User: A methionine lies among lysines and arginines at this site on a YhbY family RNA-binding protein from a Candidatus Woesearchaeota archaeon.

Target: MQKENIDIQVGKNGITPSLIEEIKKHLRAKKDVKVKFLKSFIGDKDRREVAENLNAQLPKKGKLIGNTLMIKN

Starting antibody Fv: VH: EVQLQESGPSLVKPSQTLSLTCSVTGDSDTDDLLNWIRKFPGNKLEYMGYIDDDGDAIYNPSLESRISITRDTSKNQYYLQLNSVTTEDTATYFCARLTIDDEILYWGQGTTLTVSS VL: QAVVTQESALTTSPGETVTLTCRSSTGAITDDYNVNWVQEKPDHLFTGLIGGISNRSPGVPARFSGSLIGDKAALTITGAQTEDEAIYFCALLHADDSVFGGGTKLTVL

Backbone model:
Amino acid sequence: MQKENIDIQVGKNGITPSLIEEIKKHLRAKKDVKVKFLKSFIGDKDRREVAENLNAQLPKKGKLIGNTLMIKN
Amino acid sequence: EVQLQESGPSLVKPSQTLSLTCSVTGDSDTDDLLNWIRKFPGNKLEYMGYIDDDGDAIYNPSLESRISITRDTSKNQYYLQLNSVTTEDTATYFCARLTIDDEILYWGQGTTLTVSS
Amino acid sequence: QAVVTQESALTTSPGETVTLTCRSSTGAITDDYNVNWVQEKPDHLFTGLIGGISNRSPGVPARFSGSLIGDKAALTITGAQTEDEAIYFCALLHADDSVFGGGTKLTVL
Repeated sequence: MQKENIDIQVGKNGITPSLIEEIKKHLRAKKDVKVKFLKSFIGDKDRREVAENLNAQLPKKGKLIGNTLMIKN
Repeated sequence: EVQLQESGPSLVKPSQTLSLTCSVTGDSDTDDLLNWIRKFPGNKLEYMGYIDDDGDAIYNPSLESRISITRDTSKNQYYLQLNSVTTEDTATYFCARLTIDDEILYWGQGTTLTVSS
Repeated sequence: QAVVTQESALTTSPGETVTLTCRSSTGAITDDYNVNWVQEKPDHLFTGLIGGISNRSPGVPARFSGSLIGDKAALTITGAQTEDEAIYFCALLHADDSVFGGGTKLTVL
């Protein structure tokens, strides 16, 4: 059940409430989630701050590796 | 099984550009990061930077003005360039693959480069 | 940038348990760090032992384990063997903040 990886990409529209709800839905379903920050979103942003801000809105924190936030359920 | 092999010149003169190649063979996950690391005489290791599967490179700030990491996906090769070298850039250079899922480093064999007049 | 400190040298004997530590100048090493342990043997033979604090690399003997102990990361060798004589580096891998420690020379007598 919880071994399925869900790949989510964050593009120029950024981190929206609907994206956060999609992540939460998969976490409630006991799935691992990979959130990839694309160039069109991350640009010159501090990826640590981006990851911290997203993690603060999630029931489970992910670990940032490169431009990918890995959330293991 | 993934294997990494560094190649390039063993001697470069000061002020020139160091250019090294990392050849990757075997099956690999496209998510992984390809890193460059060097070991100085005196056994100090320095992390130089990485390139991700989208071709985005991130560099050690101390090298950012001189370093370039690039890739050729059709050849499964990765390249390190370091401009304006000095004798202090003499080191053994490694490429290493960092897996995203398990955060494990897989090291190449290393190639020794001397910067000398 | 952080300074990562390791014991410069440790001596153990075959069959003994030995623990190597890794400390960051910026504070406690917590479970959100990517801590890597790397073994160096002669002729620049680098082998990744542990990643993500405790994930053992494929083919690495079970006597090697990684953990957090207090504010530090640790590599424990349970039942050291003579072939474990090597230099061990810890690394805190974090994008452009990645830093290696100075390495611990382990002697097994």

How should I read the comparisons?

Model: Every structure and binding outcome is computed, not measured. Each variant is compared with the template, the best design so far. Numbering is sequential along each chain; binder residues carry VH or VL, and the rest are the target's.

User: Briefly, how does VL Asp32Gln change binding?

Model: It leaves predicted binding as is, so the template stays. This CDR-L1 aspartate only grazes Lys63, and glutamine merely adds glancing contacts with Asn55, Lys61 and Gly62.

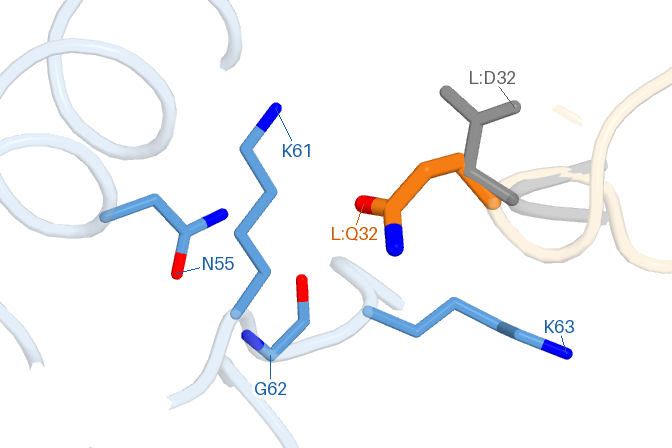
VL Asp32Gln, old side chain gray and new orange, with target Asn55, Lys61, Gly62 and Lys63 in blue. Throughout, dashed lines are the polar contacts of just the one model drawn; some don't hold up in repeat predictions, and the text doesn't count them.

User: Suppose VH Glu103Trp and VL His94Gln are present. Is this a poorer binder?

Model: Yes, a poorer one in the prediction. VH Glu103 in CDR-H3 salt-bridges Lys63 and rests against Ile65, while VL His94 in CDR-L3 hydrogen-bonds to Arg48. The variant cannot be placed reliably, and neither mutation can be blamed alone.

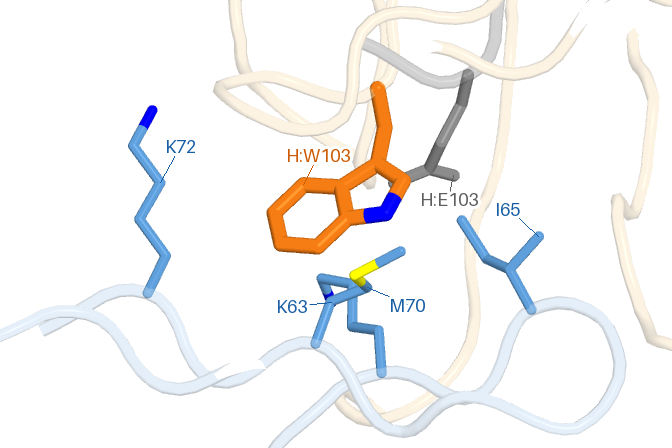
VH Glu103Trp with target Lys63, Ile65, Met70 and Lys72.

User: Is VH Ile100Met beneficial, detrimental or neutral?

Model: Neutral, as modelled. Both side chains at this CDR-H3 position lie against Ile65 and Met70, suggesting that either suits this hydrophobic patch. Elsewhere, VH Glu103 gains a salt bridge to Lys72, while VL Tyr33 loses its backbone hydrogen bond to Lys63.

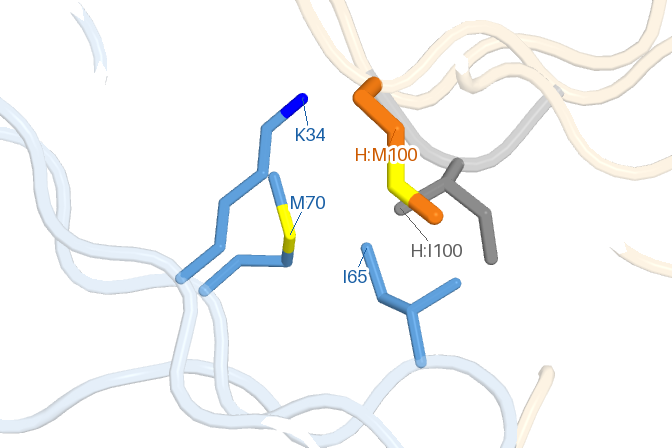
VH Ile100Met with target Lys34, Ile65 and Met70.

User: Is the VH Asp56Glu variant predicted to bind more strongly?

Model: No, it appears comparable. The longer acid in CDR-H2 keeps the salt bridge to Lys39, and a new hydrogen bond from VH Tyr50 to Arg47 brings no evident advantage.

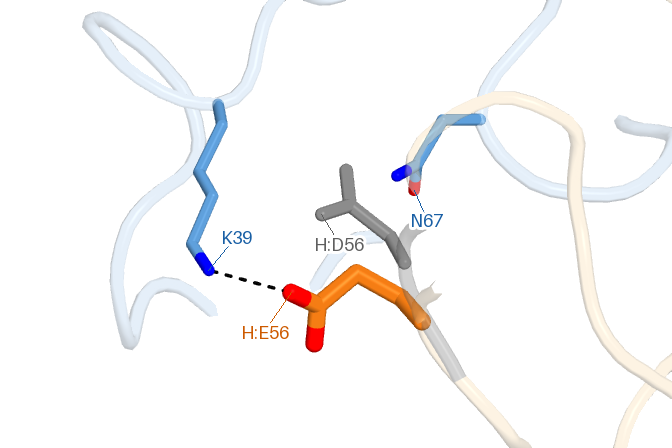
VH Asp56Glu with target Lys39 and Asn67.

User: What do VH Asp54Tyr, Asp56His and Ile100Tyr do together?

Model: Computed binding hardly changes, so the starting design remains the template. VH Tyr54 trades a Lys36 salt bridge for broader packing and a hydrogen bond to the Phe37 backbone. VH His56 gives up the Lys39 bridge, while VH Tyr100 adds packing against Thr68 and a hydrogen bond to the Ile65 backbone. Gains and losses may cancel.

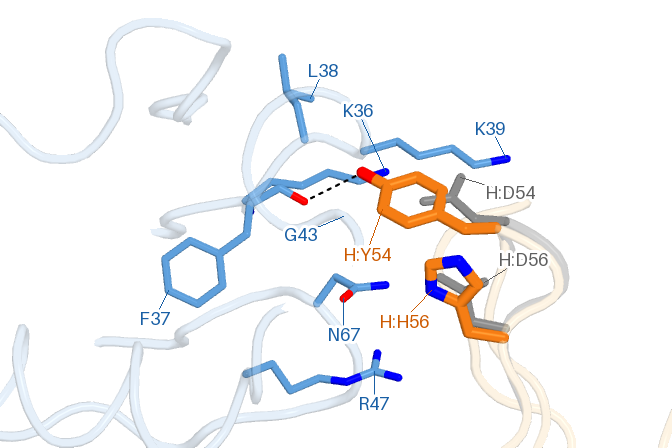
VH Asp54Tyr and Asp56His with target Lys36, Phe37 and Lys39, the old binder overlaid on the new pose.

User: Would VH Ile100Lys make a poorer binder?

Model: No, a better one by prediction, and it becomes the template. Lysine keeps the contacts with Ile65 and Met70, reaches Thr68, and hydrogen-bonds to Asn67 and Thr68. Its hydrocarbon stem probably stands in for isoleucine while its amine finds polar partners. VH Tyr50 also gains a hydrogen bond to Arg47.

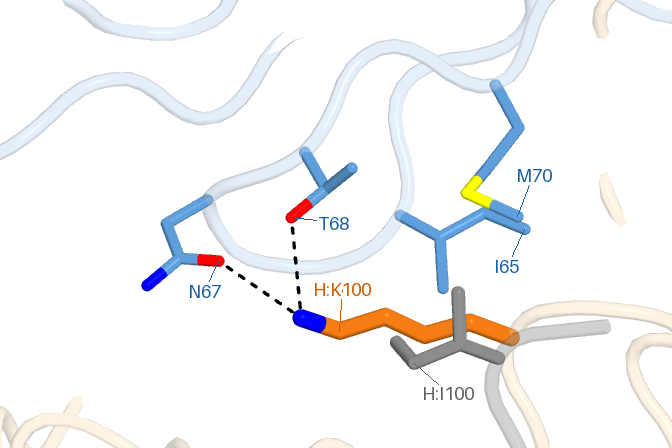
VH Ile100Lys with target Ile65, Asn67, Thr68 and Met70.

User: Choose a label for VL Leu93Met with VL Asp97Glu: beneficial, detrimental or neutral.

Model: Beneficial, as computed, and both carry forward. VL Asp97 only brushes Arg48 in the template, and neither new CDR-L3 residue touches the target consistently. The contacts do not explain this gain.

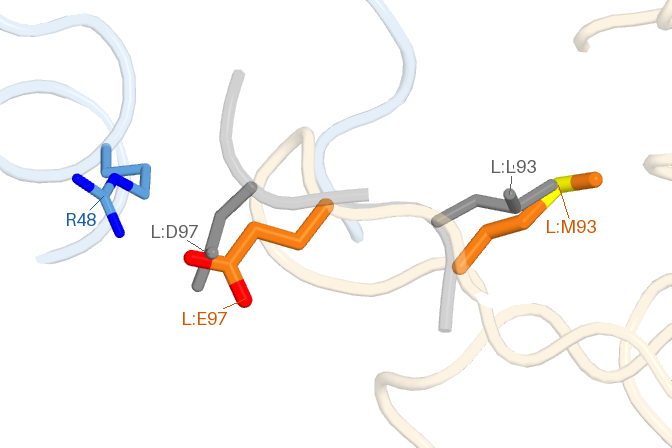
VL Leu93Met and Asp97Glu with target Arg48.

User: Is VH Leu98Val predicted to strengthen binding?

Model: No, this variant is expected to bind far more weakly. The CDR-H3 leucine only skims Ile65, yet valine leaves no dependable binding arrangement. Leucine may support the loop's shape, since its direct contact explains little.

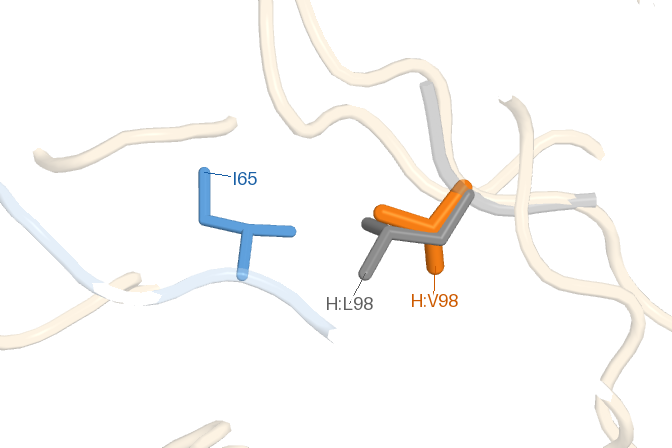
VH Leu98Val with target Ile65, the variant overlaid on the template's pose.

User: How do VH Asp52Ser and Asp56Phe change binding?

Model: They sharply erode predicted binding. In the template, both CDR-H2 aspartates salt-bridge Arg47, and VH Asp56 also pairs with Lys39. Removing both charges may undermine this loop's hold, but the variant's placement is too uncertain to describe new contacts.

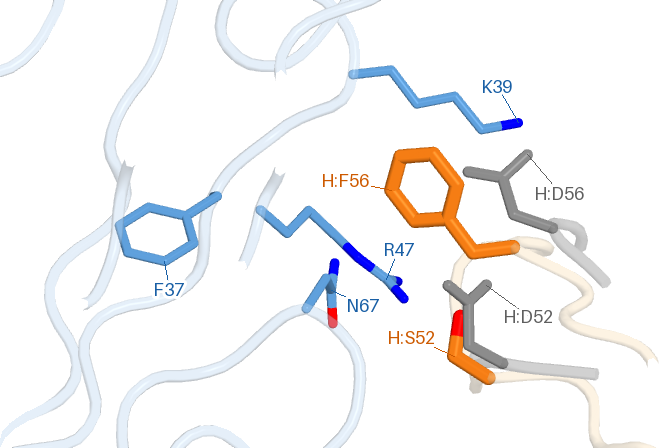
VH Asp52Ser and Asp56Phe with target Phe37, Lys39, Arg47 and Asn67.

User: Suppose only VH Asp52Asn is present. Is the binder poorer?

Model: Yes, far poorer in the prediction, with no trustworthy pose. Asparagine is about the same size but lacks the charge that pairs with Arg47. The carboxylate therefore seems important, whether through that bridge or other polar interactions.

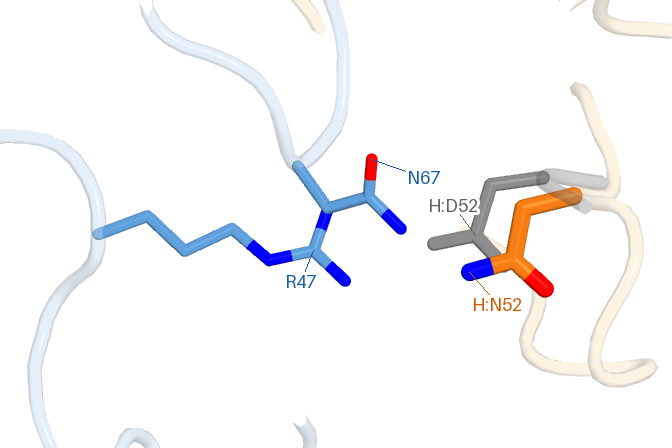
VH Asp52Asn with target Arg47 and Asn67, the variant overlaid on the template's pose.

User: Which label fits VH Ile58Thr, Lys100Leu and Glu103Asp together?

Model: Strongly detrimental, as modelled. VH Thr58 gains a hydrogen bond to Arg47, but VH Leu100 loses those to Asn67 and Thr68, and the shorter VH Asp103 no longer bridges to Lys63. VH Asp52 also loses its Arg47 bridge. These losses plausibly outweigh the gain, though no mutation is isolated.

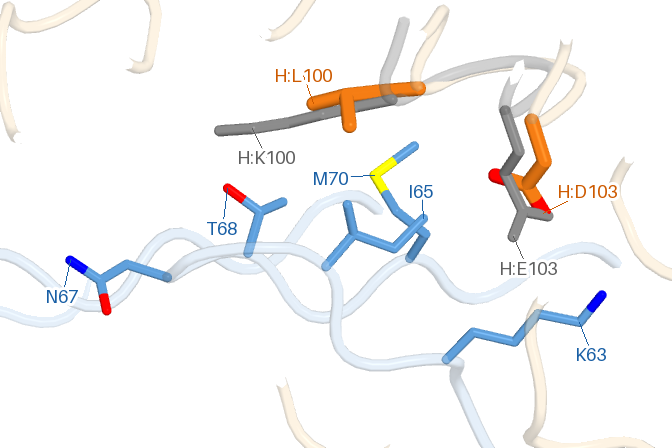
VH Lys100Leu and Glu103Asp with target Lys63, Ile65, Asn67, Thr68 and Met70.

User: Is the VH Asp54His variant predicted to bind more strongly?

Model: No, predicted binding is much weaker, and no convincing complex emerges. VH Asp54 salt-bridges Lys36, hydrogen-bonds to Asn67 and makes a backbone hydrogen bond to Lys39. Histidine may disturb this network. Tyrosine is tolerated here in the earlier triple variant, so charge or size alone is not the explanation.

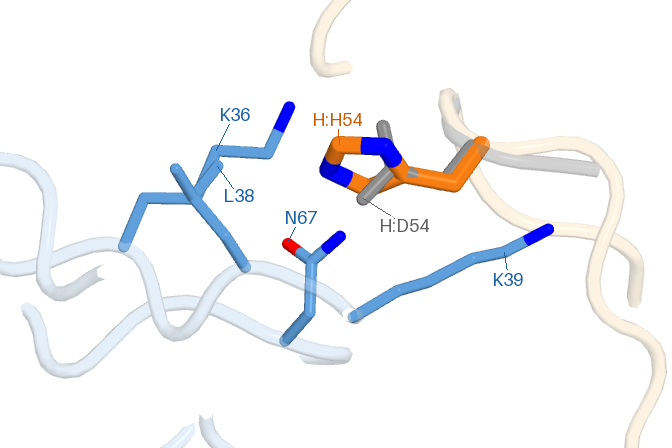
VH Asp54His with target Lys36, Lys39 and Asn67, the variant overlaid on the template's pose.

User: How does VH Asp56Ser with VL Asp31Glu and VL Ala95Asn affect binding?

Model: The combination boosts predicted binding and becomes the template. VH Ser56 gives up salt bridges to Lys39 and Arg47, while VL Glu31, like its predecessor, just grazes Lys63. VL Asn95 keeps alanine's packing against Arg48 and adds a backbone hydrogen bond to it.

Elsewhere, VH Asp52 exchanges its Arg47 bridge for a hydrogen bond to the Asn67 backbone, and VH Asp54 loses its Lys36 bridge but settles against Lys39. A better fit may outweigh the lost charge pairs, but no single mutation earns the credit.

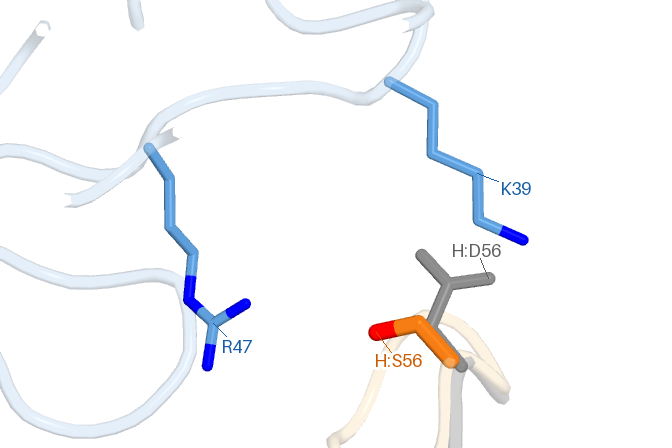
VH Asp56Ser with target Lys39 and Arg47.

User: Would VH Ile58Tyr with VH Lys100Ile make a poorer binder?

Model: Yes, a much poorer one, as computed. VH Tyr58 lies against Arg47 as isoleucine does. VH Ile100 still covers Ile65 and Met70 but loses the hydrogen bonds to Asn67 and Thr68, and VH Asp53 also loses its bond to Asn67. This fits a role for lysine's amine, though the tyrosine may contribute.

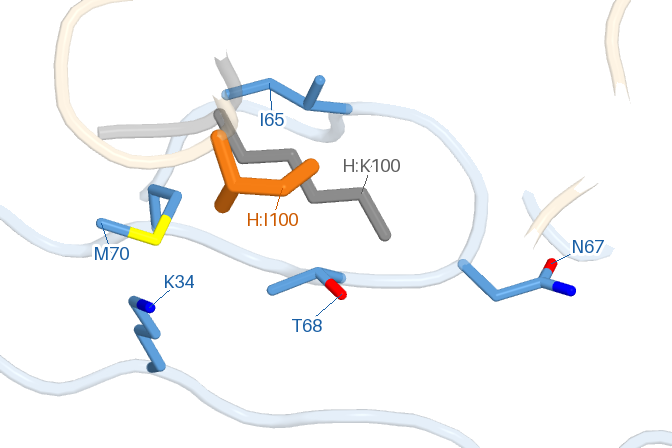
VH Lys100Ile with target Ile65, Asn67, Thr68 and Met70.

User: Are VH Ala57Thr, VH Ile104Ala and VL Asp32Gly together beneficial, detrimental or neutral?

Model: Strongly detrimental in the prediction. Neither VH position has a lasting target contact before or after, and the faint contact at VL position 32 moves from Lys63 to Gln9 and Lys36. The binder shifts, and VH Asp31 loses its Lys34 salt bridge. Altered loop shape is possible, but the contacts identify no culprit.

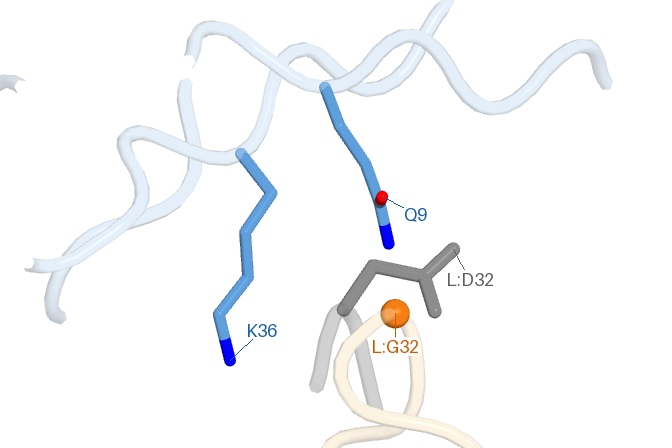
VL Asp32Gly with target Gln9 and Lys36, the old binder overlaid on the new pose.

User: Is VH Asp54Ile with VL Tyr33Thr predicted to bind more strongly?

Model: No, it is expected to bind far more weakly, and its orientation is unresolved. In the template, VH Asp54 hydrogen-bonds to Asn67 and Lys39, and VL Tyr33 makes a backbone hydrogen bond to Lys63. Disturbing either position could be responsible.

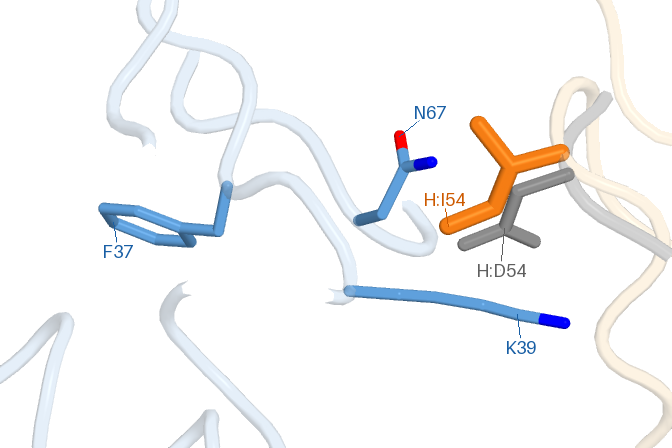
VH Asp54Ile with target Phe37, Lys39 and Asn67, the variant overlaid on the template's pose.

User: Which design is best overall?

Model: The one carrying VH Asp56Ser and Ile100Lys with VL Asp31Glu, Leu93Met, Ala95Asn and Asp97Glu. It is predicted to bind far better than the start, with a confidently modelled interface.

Final design: VH: EVQLQESGPSLVKPSQTLSLTCSVTGDSDTDDLLNWIRKFPGNKLEYMGYIDDDGSAIYNPSLESRISITRDTSKNQYYLQLNSVTTEDTATYFCARLTKDDEILYWGQGTTLTVSS VL: QAVVTQESALTTSPGETVTLTCRSSTGAITEDYNVNWVQEKPDHLFTGLIGGISNRSPGVPARFSGSLIGDKAALTITGAQTEDEAIYFCALMHNDESVFGGGTKLTVL

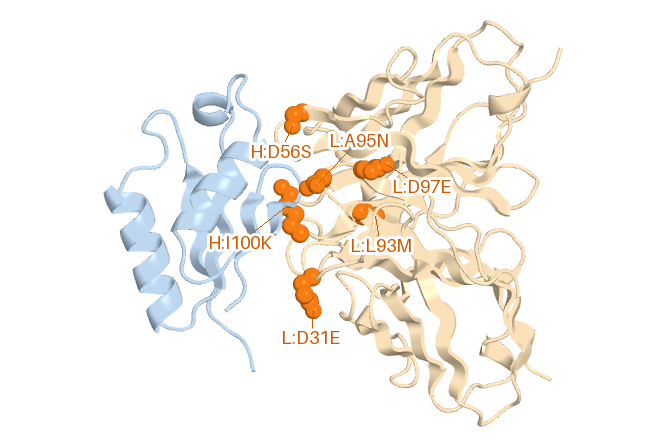
The final complex, target pale blue and binder pale orange, with side chains that differ from the start as orange spheres.

User: What does this target want from a binder?

Model: The predictions favor lysine at VH position 100, covering Ile65 and Met70 while hydrogen-bonding to Asn67 and Thr68. They also favor VH Asp52, Asp53 and Asp54 as a compact polar cluster around Asn67.

Acids meet the surrounding positive charges: VH Asp31 pairs with Lys34 and Lys36, VH Asp101 with Lys72, VH Glu103 with Lys63, and VL Asp96 with Arg47 and Arg48. VH Tyr50 and VL Asn95 add hydrogen bonds to those arginines. Not every salt bridge seems necessary, since VH position 56 can do without one.

The predictions disfavor neutralizing VH Asp52, shortening VH Leu98 and placing histidine at VH position 54, as well as the combinations that replace VH Glu103 or swap VH Lys100 for a purely hydrophobic side chain.